# Fitting a helical minibinder to L-fucose mutarotase

How can a pair of helices satisfy both a polar patch and a greasy tail? That was the problem posed by this site on bacterial L-fucose mutarotase. It offered an aspartate, histidines and exposed backbone groups, which need hydrogen-bond partners once water is displaced, alongside a C-terminal loop rich in proline, valine and leucine.

Target sequence: MLKGIDQRLTAEILHMLMSMGHGDSVLLCDVNHPAAEIARHTVAGKVLHMAGSDLPAAIGALLSLMPLDTFIPEPVQRMKVVGDPEAQLPLFSEIQSVVNEIEGRDVGMGALDRFEFYAAARNCFGVIRTSDSGPYGCFILTKGVINLPPVISVNL

Starting binder, 88 residues: MEVSELSLEELRAAYRILERAVEEEQASLNAKRRARREAEEDPEMPREEREERLARLRASIERSERYKELFFAQMRRIQAEIERQEAQ

Predicted complex (target, then binder):
């Protein structure tokens, strides 16, 4: 156990986060997501676990250490509800609030249809599975740089 | 974005942040290049899994190389402006 580090962040999760560069992404998902299949496509190659965590707690733990990308408008991506792409589940508002509070700004959250989301998930650096049992508990978060100055705003 | 609008204090602070960003990106590159070698050399990894892993690593490594180049370019702009203001 280390002081100043959320207990949900295991040694394997910390190693992955430190290995990720600017613009690399991580998938956080619920228990219903095909995490093992997706993880085989990722750099990490296996599922990492935040046991005993729901999605808001897991995102809070992750973002306590990992900065979000400021070079793209939507460094957080969720899945659209199948059959109702305009649906706004309570979880989505919860995650938006947690992200904005930690980042200290209004962070853009995009929404991908199911096929787009799975394709994006396969391009992630790794996959973290939580204990959340709710539907649509899957989010892709893109790593940035701590305290990047505004003068370094560029189009990539 | 105009570096000439920044004070010397702001320029020096921005330079230090970019220095750290470059160091962090290099550490990520080192880790990813090591992972690439391990995937290339793993005799038990199925061929399709290896190919997919290497494709992800290639893309991620290329992105890190581009960000390093970007940060170095910005550091050079900042240093030139520091020298310009100090010469006044």
């Amino acid at each position: 156990m280390l002081k100043g580090i959320d207990q949900r962040l295991t040694a394997e999760i910390l190693h992955m986060l430190m290995s990720m560069g600017h613009g690399d992404s991580v998938l956080l998902c619920d228990v219903n997501h095909p995490a093992a299949e997706i993880a085989r496509h990722t750099v990490a190659g296996k599922v990492l676990h935040m046991a005993g965590s729901d999605l808001p707690a897991a995102i809070g733990a992750l973002l306590s250490l990992m900065p979000l990308d400021t070079f793209i408008p939507e460094p957080v991506q969720r899945m659209k509800v199948v059959g109702d792409p305009e649906a706004q589940l309570p979880l989505f508002s919860e995650i938006q609030s947690v992200v904005n509070e930690i980042e200290g700004r209004d962070v853009g959250m995009g929404a991908l249809d199911r096929f787009e989301f799975y394709a994006a998930a396969r391009n992630c650096f790794g996959v973290i599975r939580t204990s959340d049992s709710g539907p649509y508990g899957c989010f892709i978060l893109t790593k940035g740089v701590i305290n990047l100055p505004p003068v370094i705003s560029v189009n990539l | 974005m105009e570096v000439s609008e920044l004070s010397l204090e702001e320029l020096r602070a921005a330079y230090r942040i970019l220095e750290r960003a470059v160091e962090e990106e290099q550490a990520s590159l080192n880790a990813k290049r090591r992972a690439r070698r391990e995937a290339e050399e793993d005799p038990e990894m199925p061929r399709e899994e290896r190919e997919e892993r290497l494709a992800r690593l290639r893309a991620s490594i290329e992105r890190s190389e581009r960000y390093k180049e970007l940060f170095f370019a910005q550091m050079r702009r900042i240093q030139a402006e520091i020298e310009r203001q100090e010469a006044q």

All structures and binding effects here came from computation, not measurement. A script chose the changes, and each mutant was built on and compared with the best so far, the working design.

## p.Leu6Tyr + p.Tyr67Phe + p.Phe71Tyr

Binder Leu6, in the opening loop, only grazed target Val151. On helix 2, Tyr67 lay against target His22, Phe71 and Leu156, while the binder's own Phe71 met target Phe71 and Val145.

The mutant ranked better and became the working design. Tyr6 settled against target Val151, Phe67 kept target His22 and Phe71, and Tyr71 hydrogen-bonded to target His22. Moving the hydroxyl between rings may have suited that histidine, though no change was isolated.

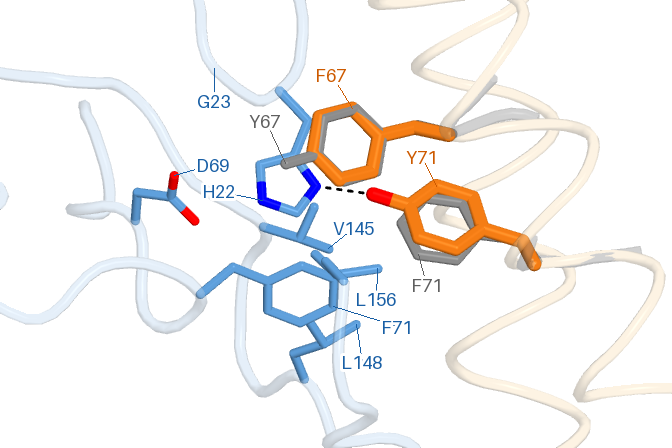
Binder p.Tyr67Phe + p.Phe71Tyr near target His22 and Phe71, with old side chains gray, new ones orange and target residues blue. The close-ups each come from a single predicted structure, whose polar contacts are dashed; a bond that most other predictions lack is treated as absent in the text.

## p.Tyr6Phe + p.Glu25Val + p.Glu52Lys

Tyr6 touched target Val151. Glu25, on helix 1, rested on target Gly21 and His22, hydrogen-bonding to the latter's backbone, and Glu52, on helix 2, bonded to target His41.

This combination was predicted to bind far worse. Phe6 reached target Pro150 as well as Val151, but Val25 only brushed the site and Lys52 found no lasting partner. Losing both glutamates' hydrogen bonds was the likely cost.

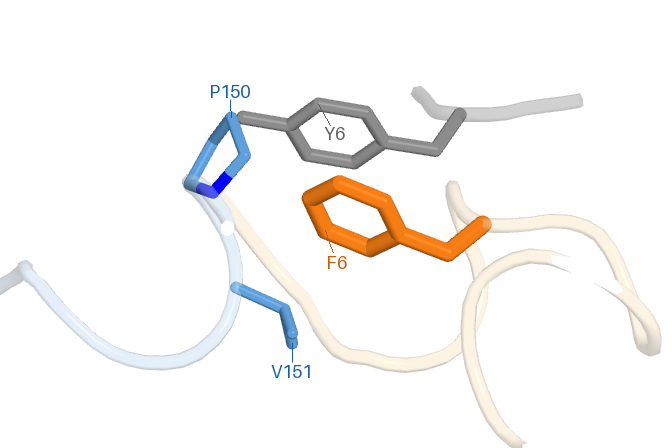
Binder p.Tyr6Phe beside target Pro150 and Val151.

## p.Arg53His + p.Leu70Ala

On helix 2, Arg53 bonded to the backbone of target Thr42 and leaned on target Val43. Leu70 covered target Phe71, Val154 and Leu156.

The pair was expected to hurt. His53 bonded to the backbone of target His41 instead, and Ala70 retained only target Val154. A methyl group probably covered too little of this nonpolar patch.

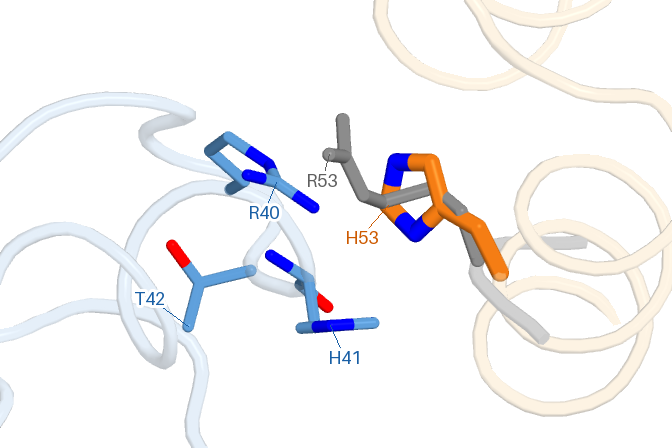
Binder p.Arg53His near target Arg40, His41 and Thr42, with the old binder overlaid on the new pose.

## p.Ile17Arg + p.Leu70His

Ile17, on helix 1, sat against target Pro149, and Leu70 against target Phe71, Val154 and Leu156.

By the model, this mutant was less likely to bind. Arg17 and His70 gained hydrogen bonds to the backbones of target Ile146 and Ser153, respectively. Those bonds perhaps failed to repay the cost of stripping water from polar groups beside an oily surface.

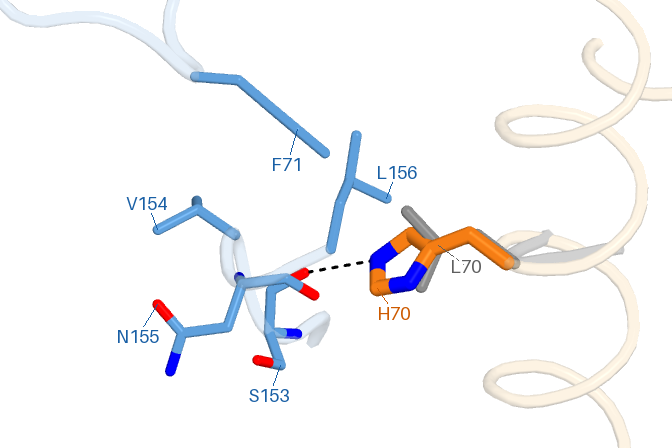
Binder p.Leu70His among target Phe71, Ser153 and Leu156.

## p.Tyr6Phe + p.Arg63Gln

Tyr6 contacted target Val151. Arg63, on helix 2, lay over target Gly23 and formed a salt bridge with target Asp24.

The mutant ranked about the same, so the working design stayed. Phe6 added target Pro150, while Gln63 hydrogen-bonded to target Asp24 and the backbones of target His22 and Gly23. Neutral hydrogen bonds may have compensated for the salt bridge.

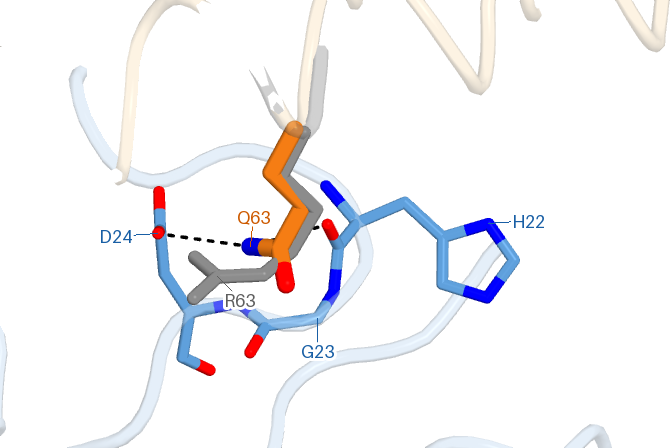
Binder p.Arg63Gln beside target His22, Gly23 and Asp24.

## p.Ala14Val + p.Lys32Arg

On helix 1, Ala14 touched target Pro149, while Lys32 paired with target Asp24 and lay along target Phe125.

The result was expected to be a far weaker binder. Yet Val14 added target Ile152, and Arg32 kept the lysine's partners while bonding to the backbone of target Ser19. Nearby, binder Glu25 lost packing and binder Ser28 rearranged its bonds, so extra bulk may have disturbed a close fit.

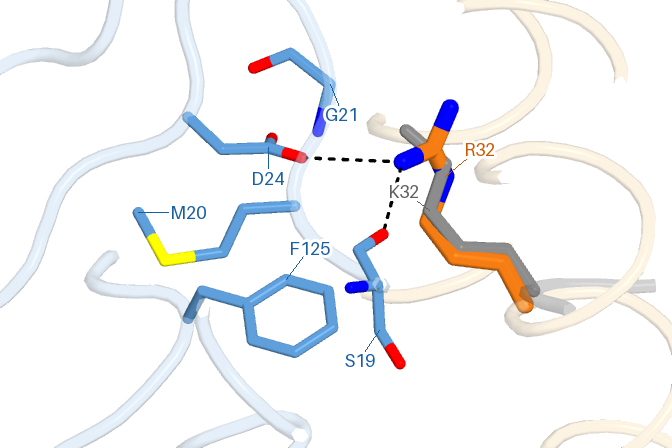
Binder p.Lys32Arg with target Ser19, Asp24 and Phe125.

## p.Lys32Leu + p.Arg63Glu + p.Gln74Arg

Lys32 and Arg63 both formed salt bridges with target Asp24. Farther along helix 2, Gln74 rested on target Ile152.

This mutant ranked far worse, and the model could not place it reliably, leaving its contacts unknown. Removing both positive partners of the aspartate and adding a negative charge was a plausible cause.

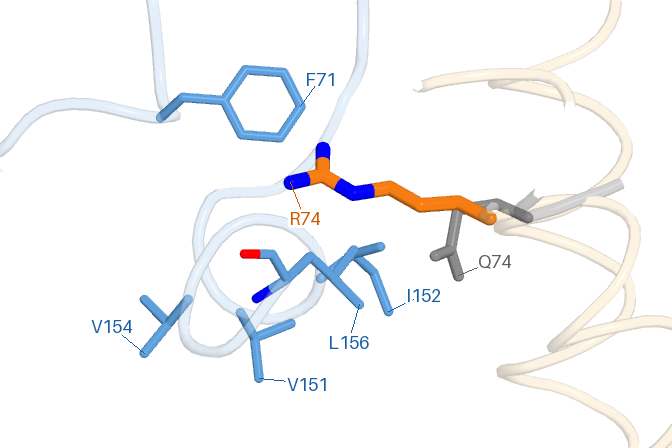
Binder p.Gln74Arg with target Val151, Ile152 and Val154.

## p.Lys32Tyr + p.Ser60His

Lys32 met target Asp24 and Phe125, and Ser60, on helix 2, hydrogen-bonded to the same aspartate.

Binding was predicted to be far worse. Tyr32 offered target Asp24 a hydrogen bond but no charge, and His60 turned to the backbone of target Asn123. The rings probably served the carboxylate less well than lysine and a small hydroxyl had.

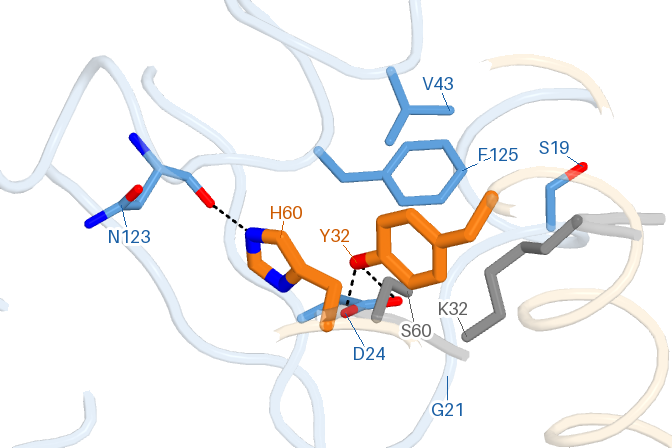
Binder p.Lys32Tyr + p.Ser60His around target Asp24, Asn123 and Phe125.

## p.Arg56Asn + p.Arg77Ile

On helix 2, Arg56 bonded to target Asn123 and the backbone of target Arg122. Arg77 had no persistent partner.

These changes were expected to help, and both entered the working design. Asn56 bridged the backbones of target His41 and Arg122, and Ile77 met target Val154. Binder Met1 and Glu2 also gained bonds to target Ser153 and Asn155, respectively. The short polar bridge, a better grip on the tail, or both could have been responsible.

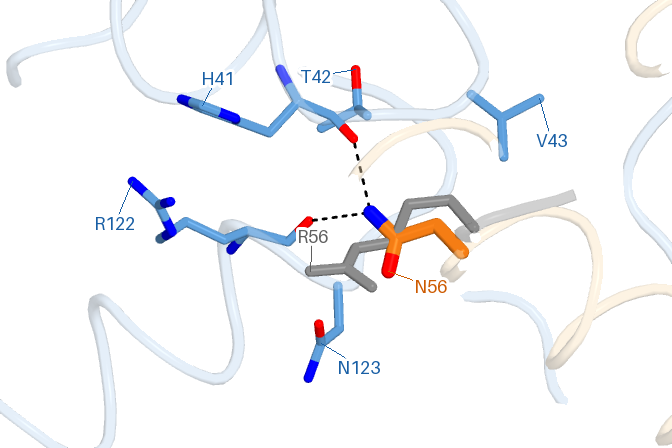
Binder p.Arg56Asn near target His41, Arg122 and Asn123.

## p.Ala13Glu + p.Glu41Arg + p.Gln74Asn

Ala13 and Glu41, on helix 1, made no sustained contact. Gln74 now touched target Val151 and Ile152, bonding to the latter's backbone.

The ranking hardly moved, and nothing was kept. Glu13 and Arg41 remained unengaged, while Asn74 bonded to the backbone of target Ser153. Binder Met1 and Glu2 lost their bonds, perhaps offset by new packing of binder Val3 and Tyr6 against target Val151.

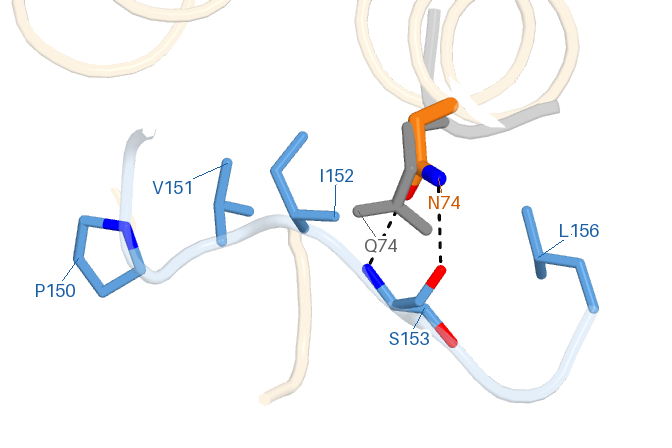
Binder p.Gln74Asn beside target Val151, Ile152 and Ser153.

## p.Val3Leu + p.Arg63Gln + p.Gln74Asn

Val3 touched target Ile152 and paired backbone to backbone with target Ser153. Arg63 engaged target Gly23 and Asp24, and Gln74 engaged target Val151 and Ile152.

A weaker binder was expected. Gln63 hydrogen-bonded to target Asp24, and Asn74 to target Asn155. Leu3 shifted to target Val151, and the binder's N-terminus lost its backbone pairing. Since the other changes had each appeared in neutral mutants, the leucine was a reasonable suspect, though small costs could have accumulated.

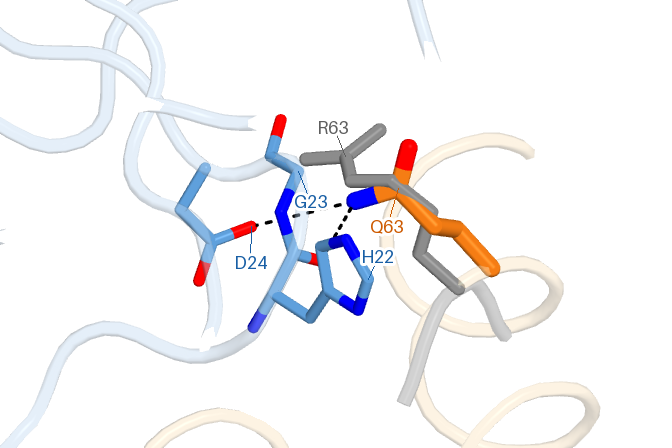
Binder p.Arg63Gln facing target His22, Gly23 and Asp24.

## p.Glu52Ala + p.Asn56Arg + p.Tyr71Phe

Glu52 bonded to target His41 and formed a salt bridge with target Arg122, while Asn56 linked their backbones. Tyr71 bonded to target His22 and touched target Leu148.

Together, the changes ranked worse. Ala52 merely touched target His41, Arg56 resumed its earlier contacts, and binder Phe71 met target Val145 without a hydroxyl to offer target His22. The lost polar bonds probably shared the blame.

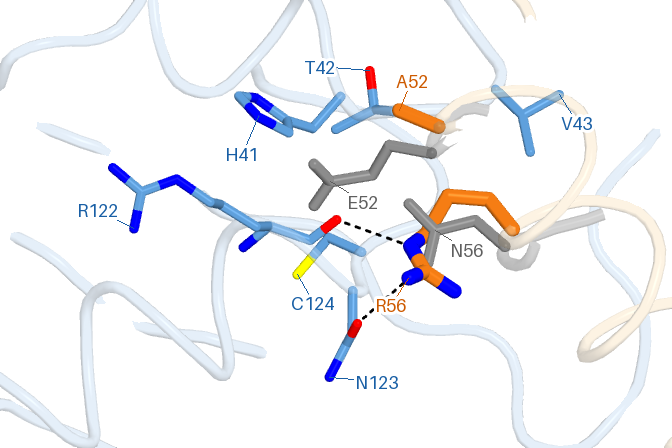
Binder p.Glu52Ala + p.Asn56Arg near target His41, Arg122 and Asn123.

## p.Glu52Tyr + p.Ser60Asp + p.Gln74Val

Glu52 held target His41 and Arg122, Ser60 bonded to target Asp24, and Gln74 lay on target Val151 and Ile152.

The model made this mutant far less likely to bind. It adopted a different pose, in which none of the new side chains kept a partner. Repulsion between binder Asp60 and target Asp24 may have compounded the loss of hydrogen bonds.

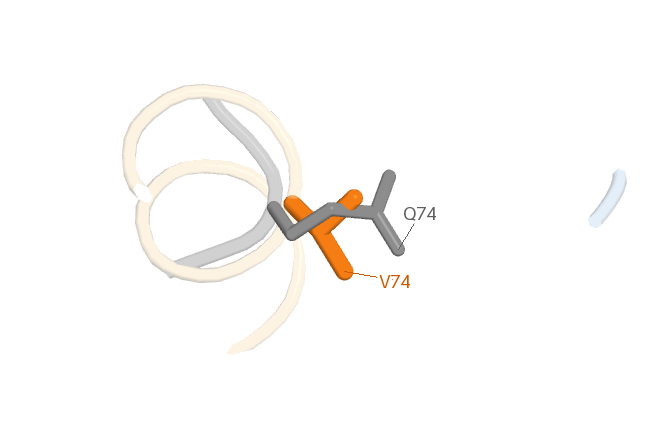
Binder p.Gln74Val, with the old binder overlaid on the new pose and no target residue near enough to draw.

## p.Glu2Ser + p.Ala27Val

Glu2 touched and hydrogen-bonded to target Asn155, whereas Ala27, on helix 1, had no regular contact.

Predicted binding was essentially unchanged, and the working design stood. Ser2 bonded to the backbone of target Asn155, and Val27 just skimmed target Met18. One hydrogen bond had apparently replaced another.

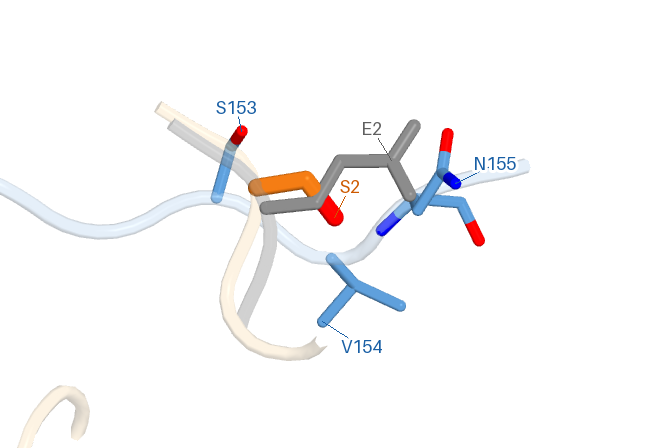
Binder p.Glu2Ser alongside target Ser153, Val154 and Asn155.

## p.Arg53Lys + p.Gln74Asn

In the working design, Arg53 bonded to the backbone of target Arg40, and Gln74 to that of target Ile152.

The mutant was predicted to bind worse. Lys53 only brushed the target loop around Thr42, and Asn74 touched target Ile152 without bonding. Binder Met1 and Glu2 also let go. Because Asn74 and that release had been tolerated before, losing arginine's guanidinium group was the likelier cause.

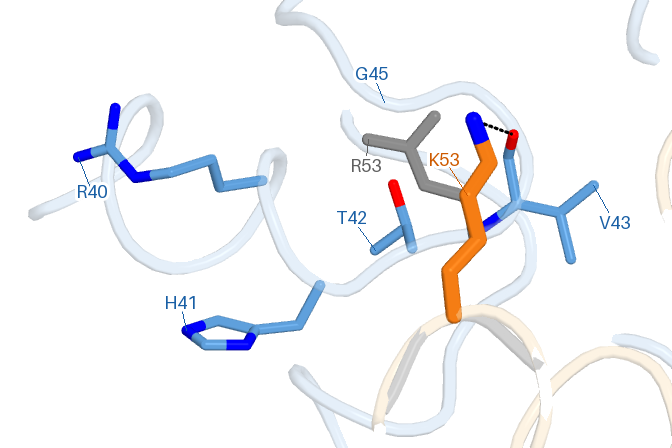
Binder p.Arg53Lys near target Arg40, His41 and Thr42.

## What the predictions favored

The best design carried p.Leu6Tyr + p.Arg56Asn + p.Tyr67Phe + p.Phe71Tyr + p.Arg77Ile. It ranked far better than the start, with a confidently predicted interface.

Its sequence: MEVSEYSLEELRAAYRILERAVEEEQASLNAKRRARREAEEDPEMPREEREERLANLRASIERSERFKELYFAQMRIIQAEIERQEAQ

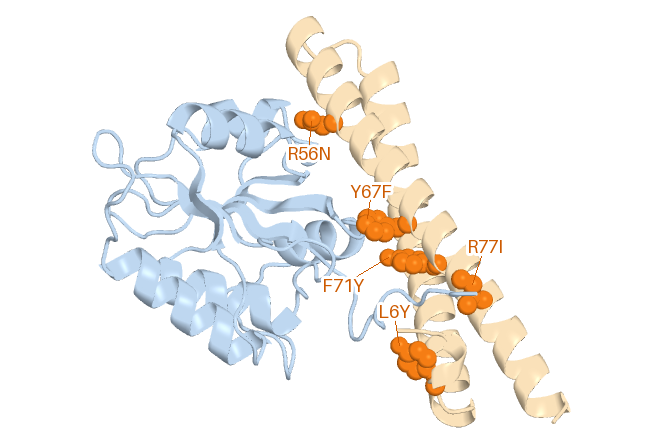
The whole final complex, with the target pale blue, the binder pale orange and changed side chains as orange spheres.

At the polar patch, the predictions favored surrounding target Asp24 with binder Lys32, a small hydroxyl at 60 and a hydrogen-bond donor at 63. Binder Glu25 and Ser28 secured the neighboring target backbone, while binder Glu52, Arg53 and the short amide of Asn56 served target Arg40, His41 and Arg122. Binder Phe67 and Tyr71 offered target His22 a ring and a hydroxyl.

Toward the target's tail, the favored binder side chains were mostly nonpolar: Ala14, Ile17, Leu70 and Ile77. Binder Gln74 and the backbone of binder Val3 added hydrogen bonds.

Since changes always came in groups, these preferences remained inferences. The predictions argued against bulk or negative charge near target Asp24, polar replacements at binder positions 17 and 70, and giving up the binder's glutamates at 25 and 52. They also urged caution with lysine and arginine swaps at binder positions 32 and 53, where shape seemed to matter as well as charge.